Shaping a minibinder against a bacterial cyclic nucleotide-binding domain-containing protein

How does a small helical protein grip a surface that mixes hydrophobic side chains with charged loops and exposed backbone? Water already suits the polar groups, so a binder must compensate for the water it displaces. This is the problem facing a 66-residue minibinder on our target, a bacterial cyclic nucleotide-binding domain-containing protein.

Target sequence: MLEETLKQIVPFDDKTLGKLTHLFEEVHLKKGTKFAEKGEYSRNIAFVRSGVLRAYYSSEKAEEYNKTFFTENNFVGAYSSLITQSPNLIDIDCLTDCRLLVATYRDVIALYDQYPQVERLARILAEQFFVRKEKREIELVTLEAKDRYVIFQKEHPELEQLIPQYHIASYLGVSPTQLSRIRAQR

Starting binder: NEELERKLEKYTAQIKKLEGKIKRAKAKLARDGEDSSTDNFTLKNLQDNLEDARKYKAQVEKALAQ

This is the structural model for those sequences.
Amino acid sequence: MLEETLKQIVPFDDKTLGKLTHLFEEVHLKKGTKFAEKGEYSRNIAFVRSGVLRAYYSSEKAEEYNKTFFTENNFVGAYSSLITQSPNLIDIDCLTDCRLLVATYRDVIALYDQYPQVERLARILAEQFFVRKEKREIELVTLEAKDRYVIFQKEHPELEQLIPQYHIASYLGVSPTQLSRIRAQR
Amino acid sequence: NEELERKLEKYTAQIKKLEGKIKRAKAKLARDGEDSSTDNFTLKNLQDNLEDARKYKAQVEKALAQ
């Protein structure tokens, strides 16, 4: 789970892996709990053992725009707030009951000098996130919604069974009615 | 000194906001039960942020004094 996922990213030696994984503790969060709240400071990163979380933005009119989903074996964090030490720009909440492995970000970065593989992990994860975010931005402006839906199904094959369709519609930039139409066409 | 006074005002406002949120979080924990993993997670994060805000405020106050 956590150790297997970490080893897929960096070929950790056993000592470094042990130091890193020791920082994570299991936490159970109920559906609807905010892992990170807009306007607050974040302290934590997490690894998802089970459940679904989303990152989203709320407008002044209380309209919600889903930016991304986090599922099993994903890392979760309000990374902008963590690295800039500024208030969160977005919310992260649980769309289901979640089992998380949670670490304090400060404790993780404290390992960098003695355990450079931890810093290498952080770099690789940040690079992967940047590439995915850029690709999604391009998809939103260049692809039709039905093509974005195909990509969504490939990237998140389990989500349609786990969360309400209106969250998926928000992620795809369409109304729930438009999503129903897209799904009917297949 | 103007930047430090701005920071002092910011941390003072943040502390007041956090104290209110902590009061509500403690009440929720009392209603839901002391073993609520969700409520304890929320409360601990707020308490740690309050501790940091108080620490940073004190650092600014010390800097303003000299």

All structures and binding effects here are computed rather than measured, and may be mistaken. Each trial modifies the running best, initially the starting binder.

1. Q: Binder Asn49, on helix 2, hydrogen-bonds to target Arg43 and the backbone of target Tyr41. Is p.Asn49Phe a predicted improvement or a regression in binding? A: A large regression. The ring lies against target Glu40 and Tyr41, but both hydrogen bonds disappear, and the new packing apparently cannot replace them. Asn49 stays.

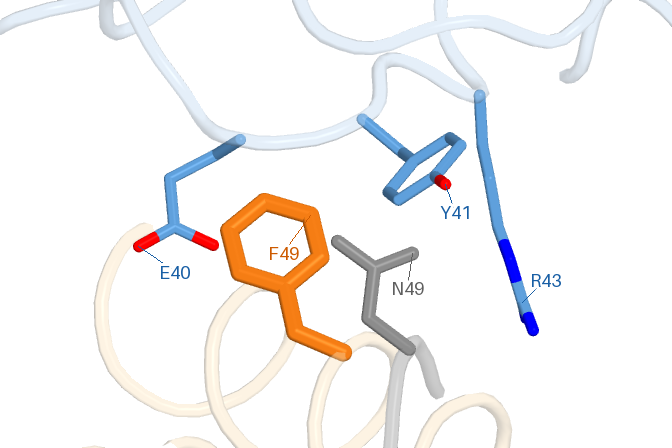
The p.Asn49Phe site with target Glu40, Tyr41 and Arg43; close-ups show the old side chain in gray, the new in orange and target residues in blue. These views use one predicted model apiece and draw its polar contacts as dashes; the text goes by what most predictions agree on, which may be fewer bonds.

2. Q: Binder Asn45, a turn earlier, hydrogen-bonds to target Asn44. What happens to binding with p.Asn45Phe? A: It is predicted to deteriorate. Phenylalanine meets target Ala36, Glu37 and Glu40, and other contacts shift. Trading a hydrogen bond for a nonpolar ring beside carboxylates is probably unfavorable, and Asn45 is kept.

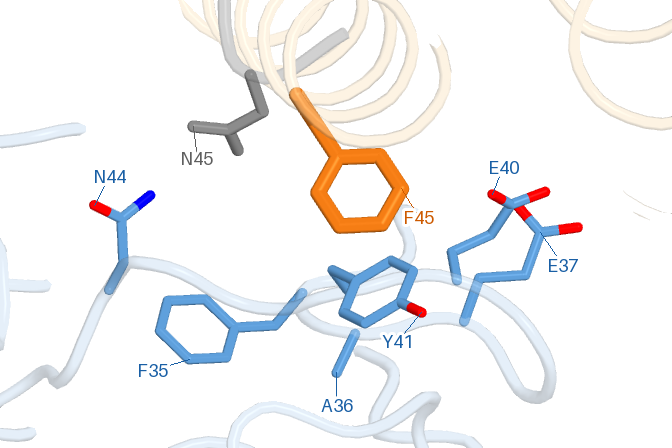
The p.Asn45Phe site with target Ala36, Glu37, Glu40 and Asn44.

3. Q: Binder Phe41, on helix 2, rests on target Val27, Leu29, Phe35 and Val102. Would p.Phe41Val make binding worse or better? A: Far worse, by prediction, so Phe41 remains. The variant cannot be placed reliably on the target. Valine is hydrophobic too, but presumably too short to cover this patch.

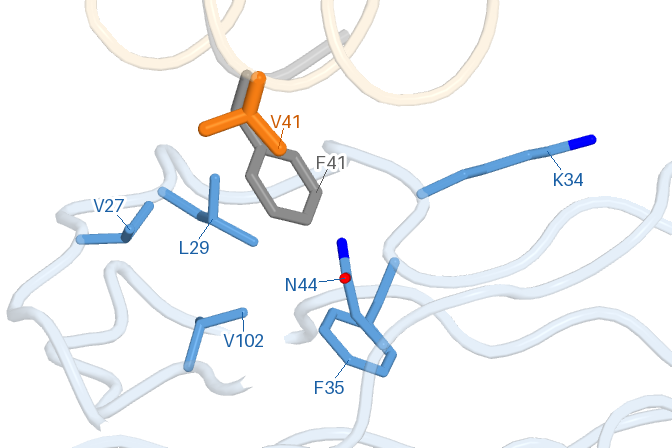
The p.Phe41Val site with target Val27, Leu29, Phe35 and Val102.

4. Q: Binder Tyr56, further along helix 2, only grazes target Arg106. Is p.Tyr56Phe an improvement or a regression? A: A predicted improvement, and the new running best. Phe56 settles against target Tyr41, while binder Thr38 and Asn49 gain contacts. Removing the hydroxyl may let the ring sit more comfortably against its aromatic partner.

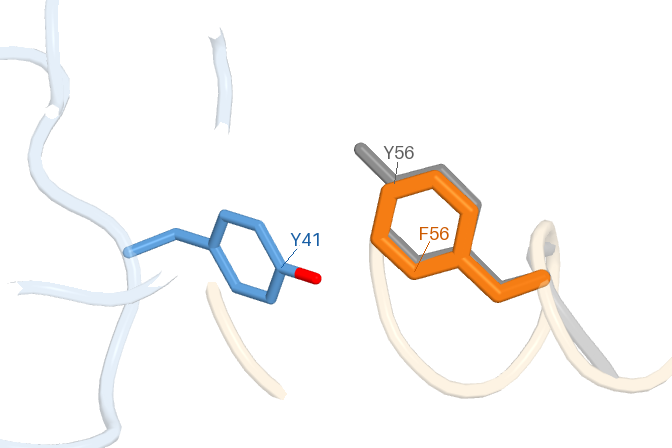
The p.Tyr56Phe site with target Tyr41, the old binder overlaid on the new pose.

5. Q: On helix 2, binder Thr38 touches target Thr33 and hydrogen-bonds to the target backbone at His28 and Lys30. Binder Asn49 contacts target Glu40 and Tyr41, and binder Asp52 forms a salt bridge with target Arg43. What happens with p.Thr38Ser + p.Asn49Ser + p.Asp52Ser? A: Predicted binding improves, and all three are carried forward. Ser38 hydrogen-bonds to the target's Thr33 and Lys30 backbone, Ser49 to its Tyr41 backbone, and Ser52 to its Arg43. Binder Gln14, Asn45 and Asp48 also gain hydrogen bonds. Small polar side chains may allow a closer fit, but no single mutation can take the credit.

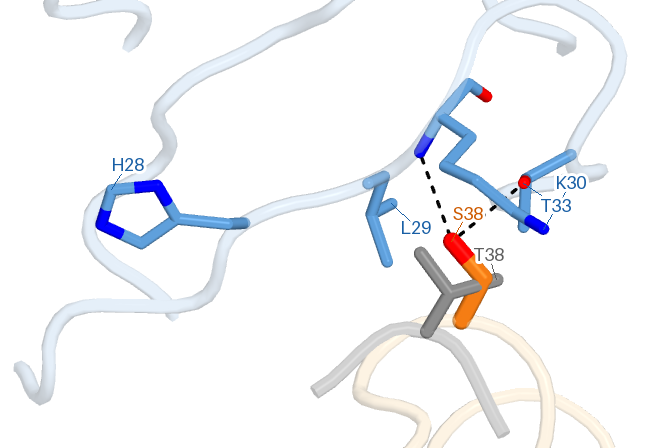
The p.Thr38Ser site with target His28, Lys30 and Thr33.

6. Q: Binder Leu18, on helix 1, leans on target Glu40; binder Ser38 bonds to target Lys30 and Thr33; binder Phe41 covers the hydrophobic patch. Would p.Leu18Arg + p.Ser38Tyr + p.Phe41Lys make binding worse or better? A: Far worse in the prediction, with no dependable bound arrangement, and none is kept. Putting charged lysine on the hydrophobic patch is a plausible cause, though the other mutations may contribute.

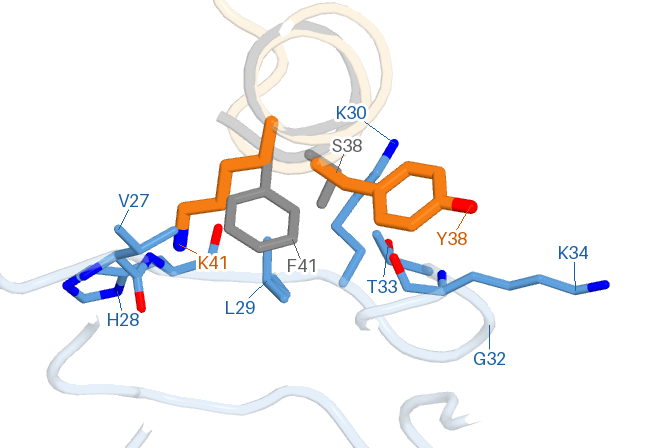
The p.Ser38Tyr + p.Phe41Lys sites with target Val27, Leu29, Lys30 and Thr33, the variant overlaid on the earlier design's pose.

7. Q: Binder Asp48, on helix 2, engages target Arg43 through packing, a salt bridge and a hydrogen bond from its own backbone. Is p.Asp48Gly an improvement or a regression? A: Neither; predicted binding is on par, and Asp48 stays. Glycine hardly reaches that arginine, and binder Ser52 loses its bond to it too. Perhaps these interactions offer little advantage over hydration.

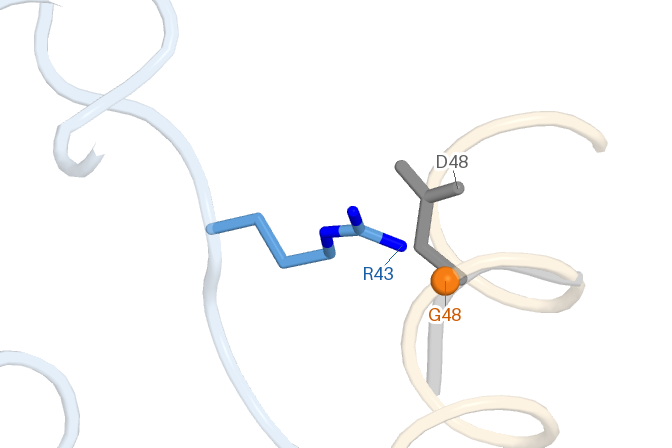
The p.Asp48Gly site with target Arg43.

8. Q: Binder Ala27, on helix 1, and Glu34, in the loop, make no lasting target contact, while Asp48 pairs with target Arg43. What happens with p.Ala27Val + p.Glu34Pro + p.Asp48Gly? A: Binding is expected to stay level, leaving the running best unchanged. Valine and proline find no steady partner either, and glycine again just brushes the arginine, consistent with a dispensable salt bridge.

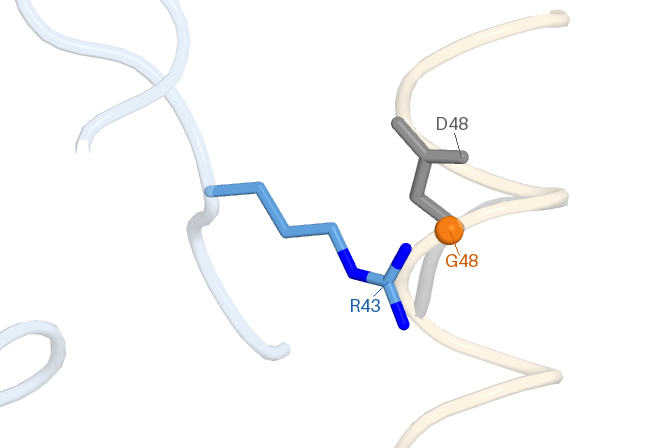
The p.Asp48Gly site in this combination, with target Arg43.

9. Q: Binder Tyr11, on helix 1, lightly contacts target Tyr41. Would p.Tyr11Phe make binding worse or better? A: Neither, as modelled, so Tyr11 remains. The new ring is equally peripheral, although binder Gln14 gains a hydrogen bond to the backbone of target Gly39. The hydroxyl probably matters little at this margin.

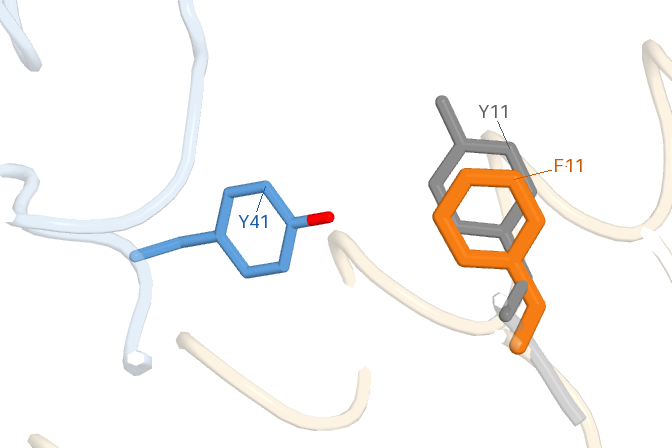
The p.Tyr11Phe site with target Tyr41.

10. Q: Binder Ser49 sits against target Tyr41 and hydrogen-bonds to its backbone. Is p.Ser49Phe an improvement or a regression? A: A large predicted regression, so Ser49 stays. The ring spreads over target Gly39, Glu40 and Tyr41, but the backbone bond goes, and binder Gln14, Asp48 and Phe56 lose contacts. As in trial 1, bulk seems a poor substitute for this hydrogen bond.

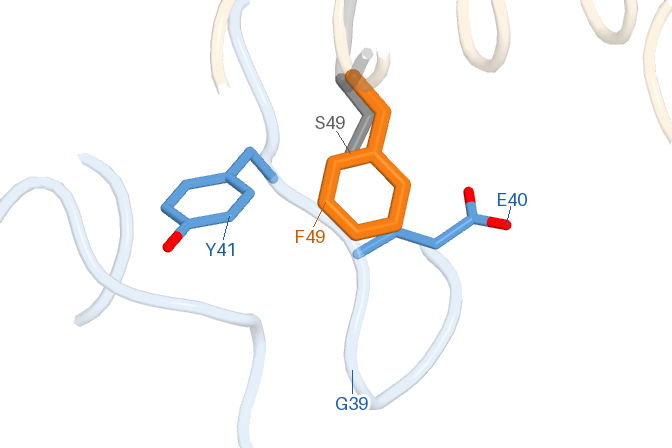
The p.Ser49Phe site with target Gly39, Glu40 and Tyr41.

11. Q: Binder Leu18 lies against target Glu40. What happens to binding with p.Leu18Phe? A: It is predicted to improve, and this becomes the running best. Phe18 reaches both Glu40 and Tyr41 of the target. The broader packing seems to outweigh the loss of a salt bridge between binder Lys21 and target Glu40, and of binder Phe56's contact with target Gln85.

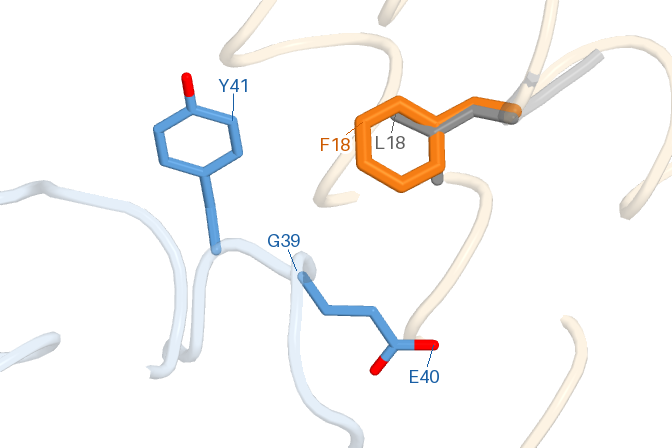
The p.Leu18Phe site with target Gly39, Glu40 and Tyr41.

12. Q: Binder Ala53, on helix 2, skims target Tyr41. Would p.Ala53Gly make binding worse or better? A: Neither, by prediction, and Ala53 is retained. Glycine makes similarly faint contact, suggesting that the methyl group adds little to the interface.

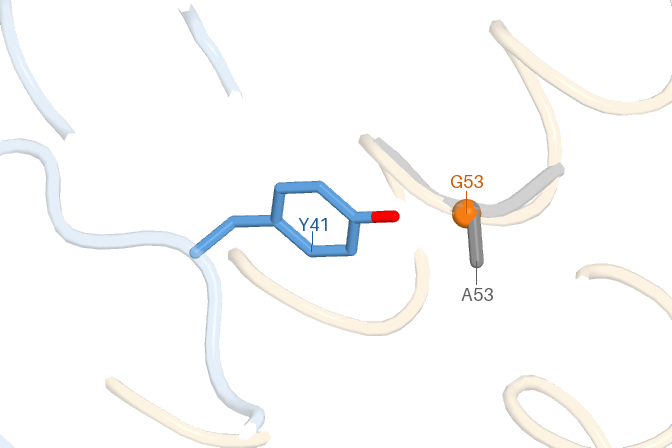
The p.Ala53Gly site with target Tyr41.

13. Q: Binder Phe41 now covers target Leu29, Phe35 and Val102. Is p.Phe41Leu an improvement or a regression? A: A large computed regression, so Phe41 stays. Leucine keeps the first two contacts but misses target Val102, and binder Ser37 loses its bond to the backbone of target His28. The patch appears to need the ring's reach and shape as well as its hydrophobicity.

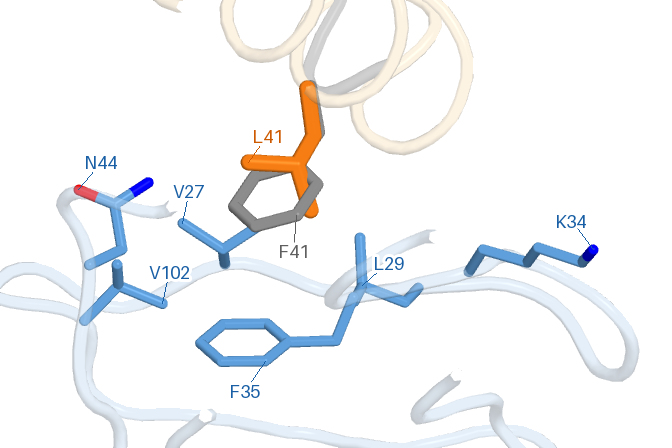
The p.Phe41Leu site with target Leu29, Phe35 and Val102.

14. Q: On helix 2, binder Ser37 and Ser49 hydrogen-bond to the target backbone at His28 and Tyr41 respectively, while binder Leu46 scarcely meets target Glu40. What happens with p.Ser37Pro + p.Leu46Phe + p.Ser49Ala? A: Predicted binding deteriorates sharply, and the set is discarded. Phe46 presses on target Glu37 and Glu40, but both backbone bonds vanish and binder Phe18 loses target Tyr41. The missing hydroxyls may be responsible, although the mutations' effects cannot be separated.

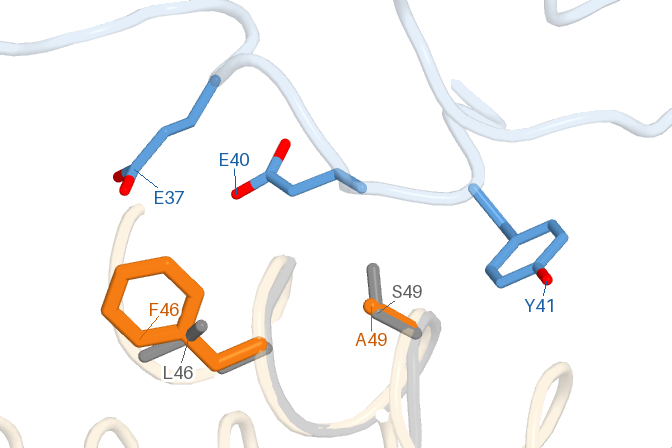
The p.Leu46Phe + p.Ser49Ala sites with target Glu37, Glu40 and Tyr41.

15. Q: Binder Ser52 touches target Tyr41 and hydrogen-bonds to target Arg43. Would p.Ser52Ala make binding worse or better? A: Neither, as computed, and Ser52 stays. Alanine preserves the packing, while the hydrogen bonds from binder positions 48 and 52 to the arginine disappear. A small side chain may be enough here.

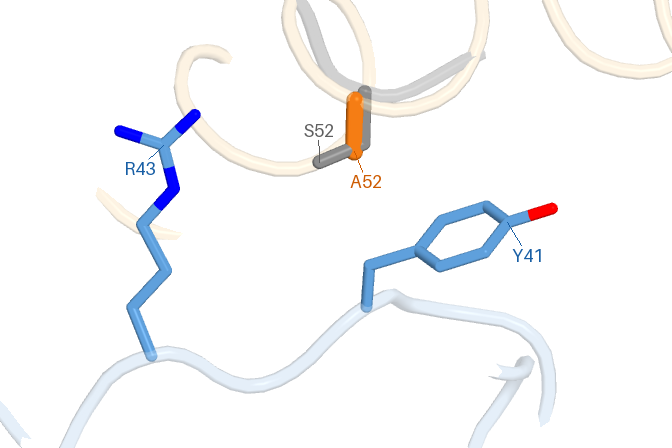
The p.Ser52Ala site with target Tyr41 and Arg43.

The overall best comes from trial 11. It carries p.Leu18Phe + p.Thr38Ser + p.Asn49Ser + p.Asp52Ser + p.Tyr56Phe and is predicted to bind far better than the start, with a confidently modelled interface.

Final binder: NEELERKLEKYTAQIKKFEGKIKRAKAKLARDGEDSSSDNFTLKNLQDSLESARKFKAQVEKALAQ

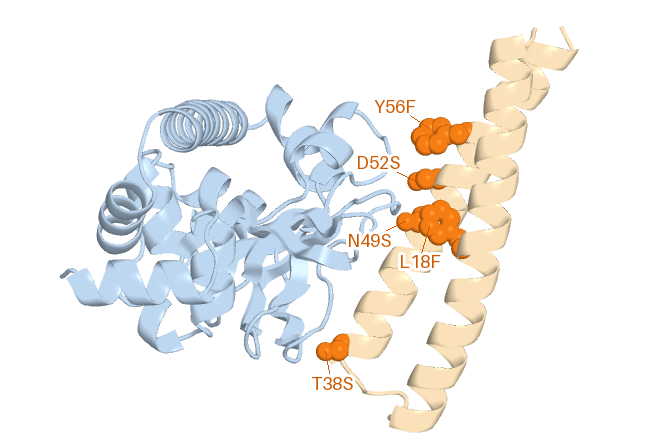
The final complex, with the target in pale blue, the binder in pale orange and side chains that differ from the start as orange spheres.

So what does this target want? The predictions favor phenylalanine at binder position 41, over target Leu29, Phe35 and Val102, and at binder positions 18 and 56, against target Tyr41. They also favor polar residues at binder positions 37, 38, 45 and 49 that hydrogen-bond to the target backbone, though the serines at 38, 49 and 52 show their advantage only as a group. Binder position 52 accepts alanine, and the salt bridge from position 48 appears optional. They disfavor smaller aliphatic residues at binder position 41, probably a charge there too, and phenylalanine in place of the hydrogen-bonding side chains at 45 and 49.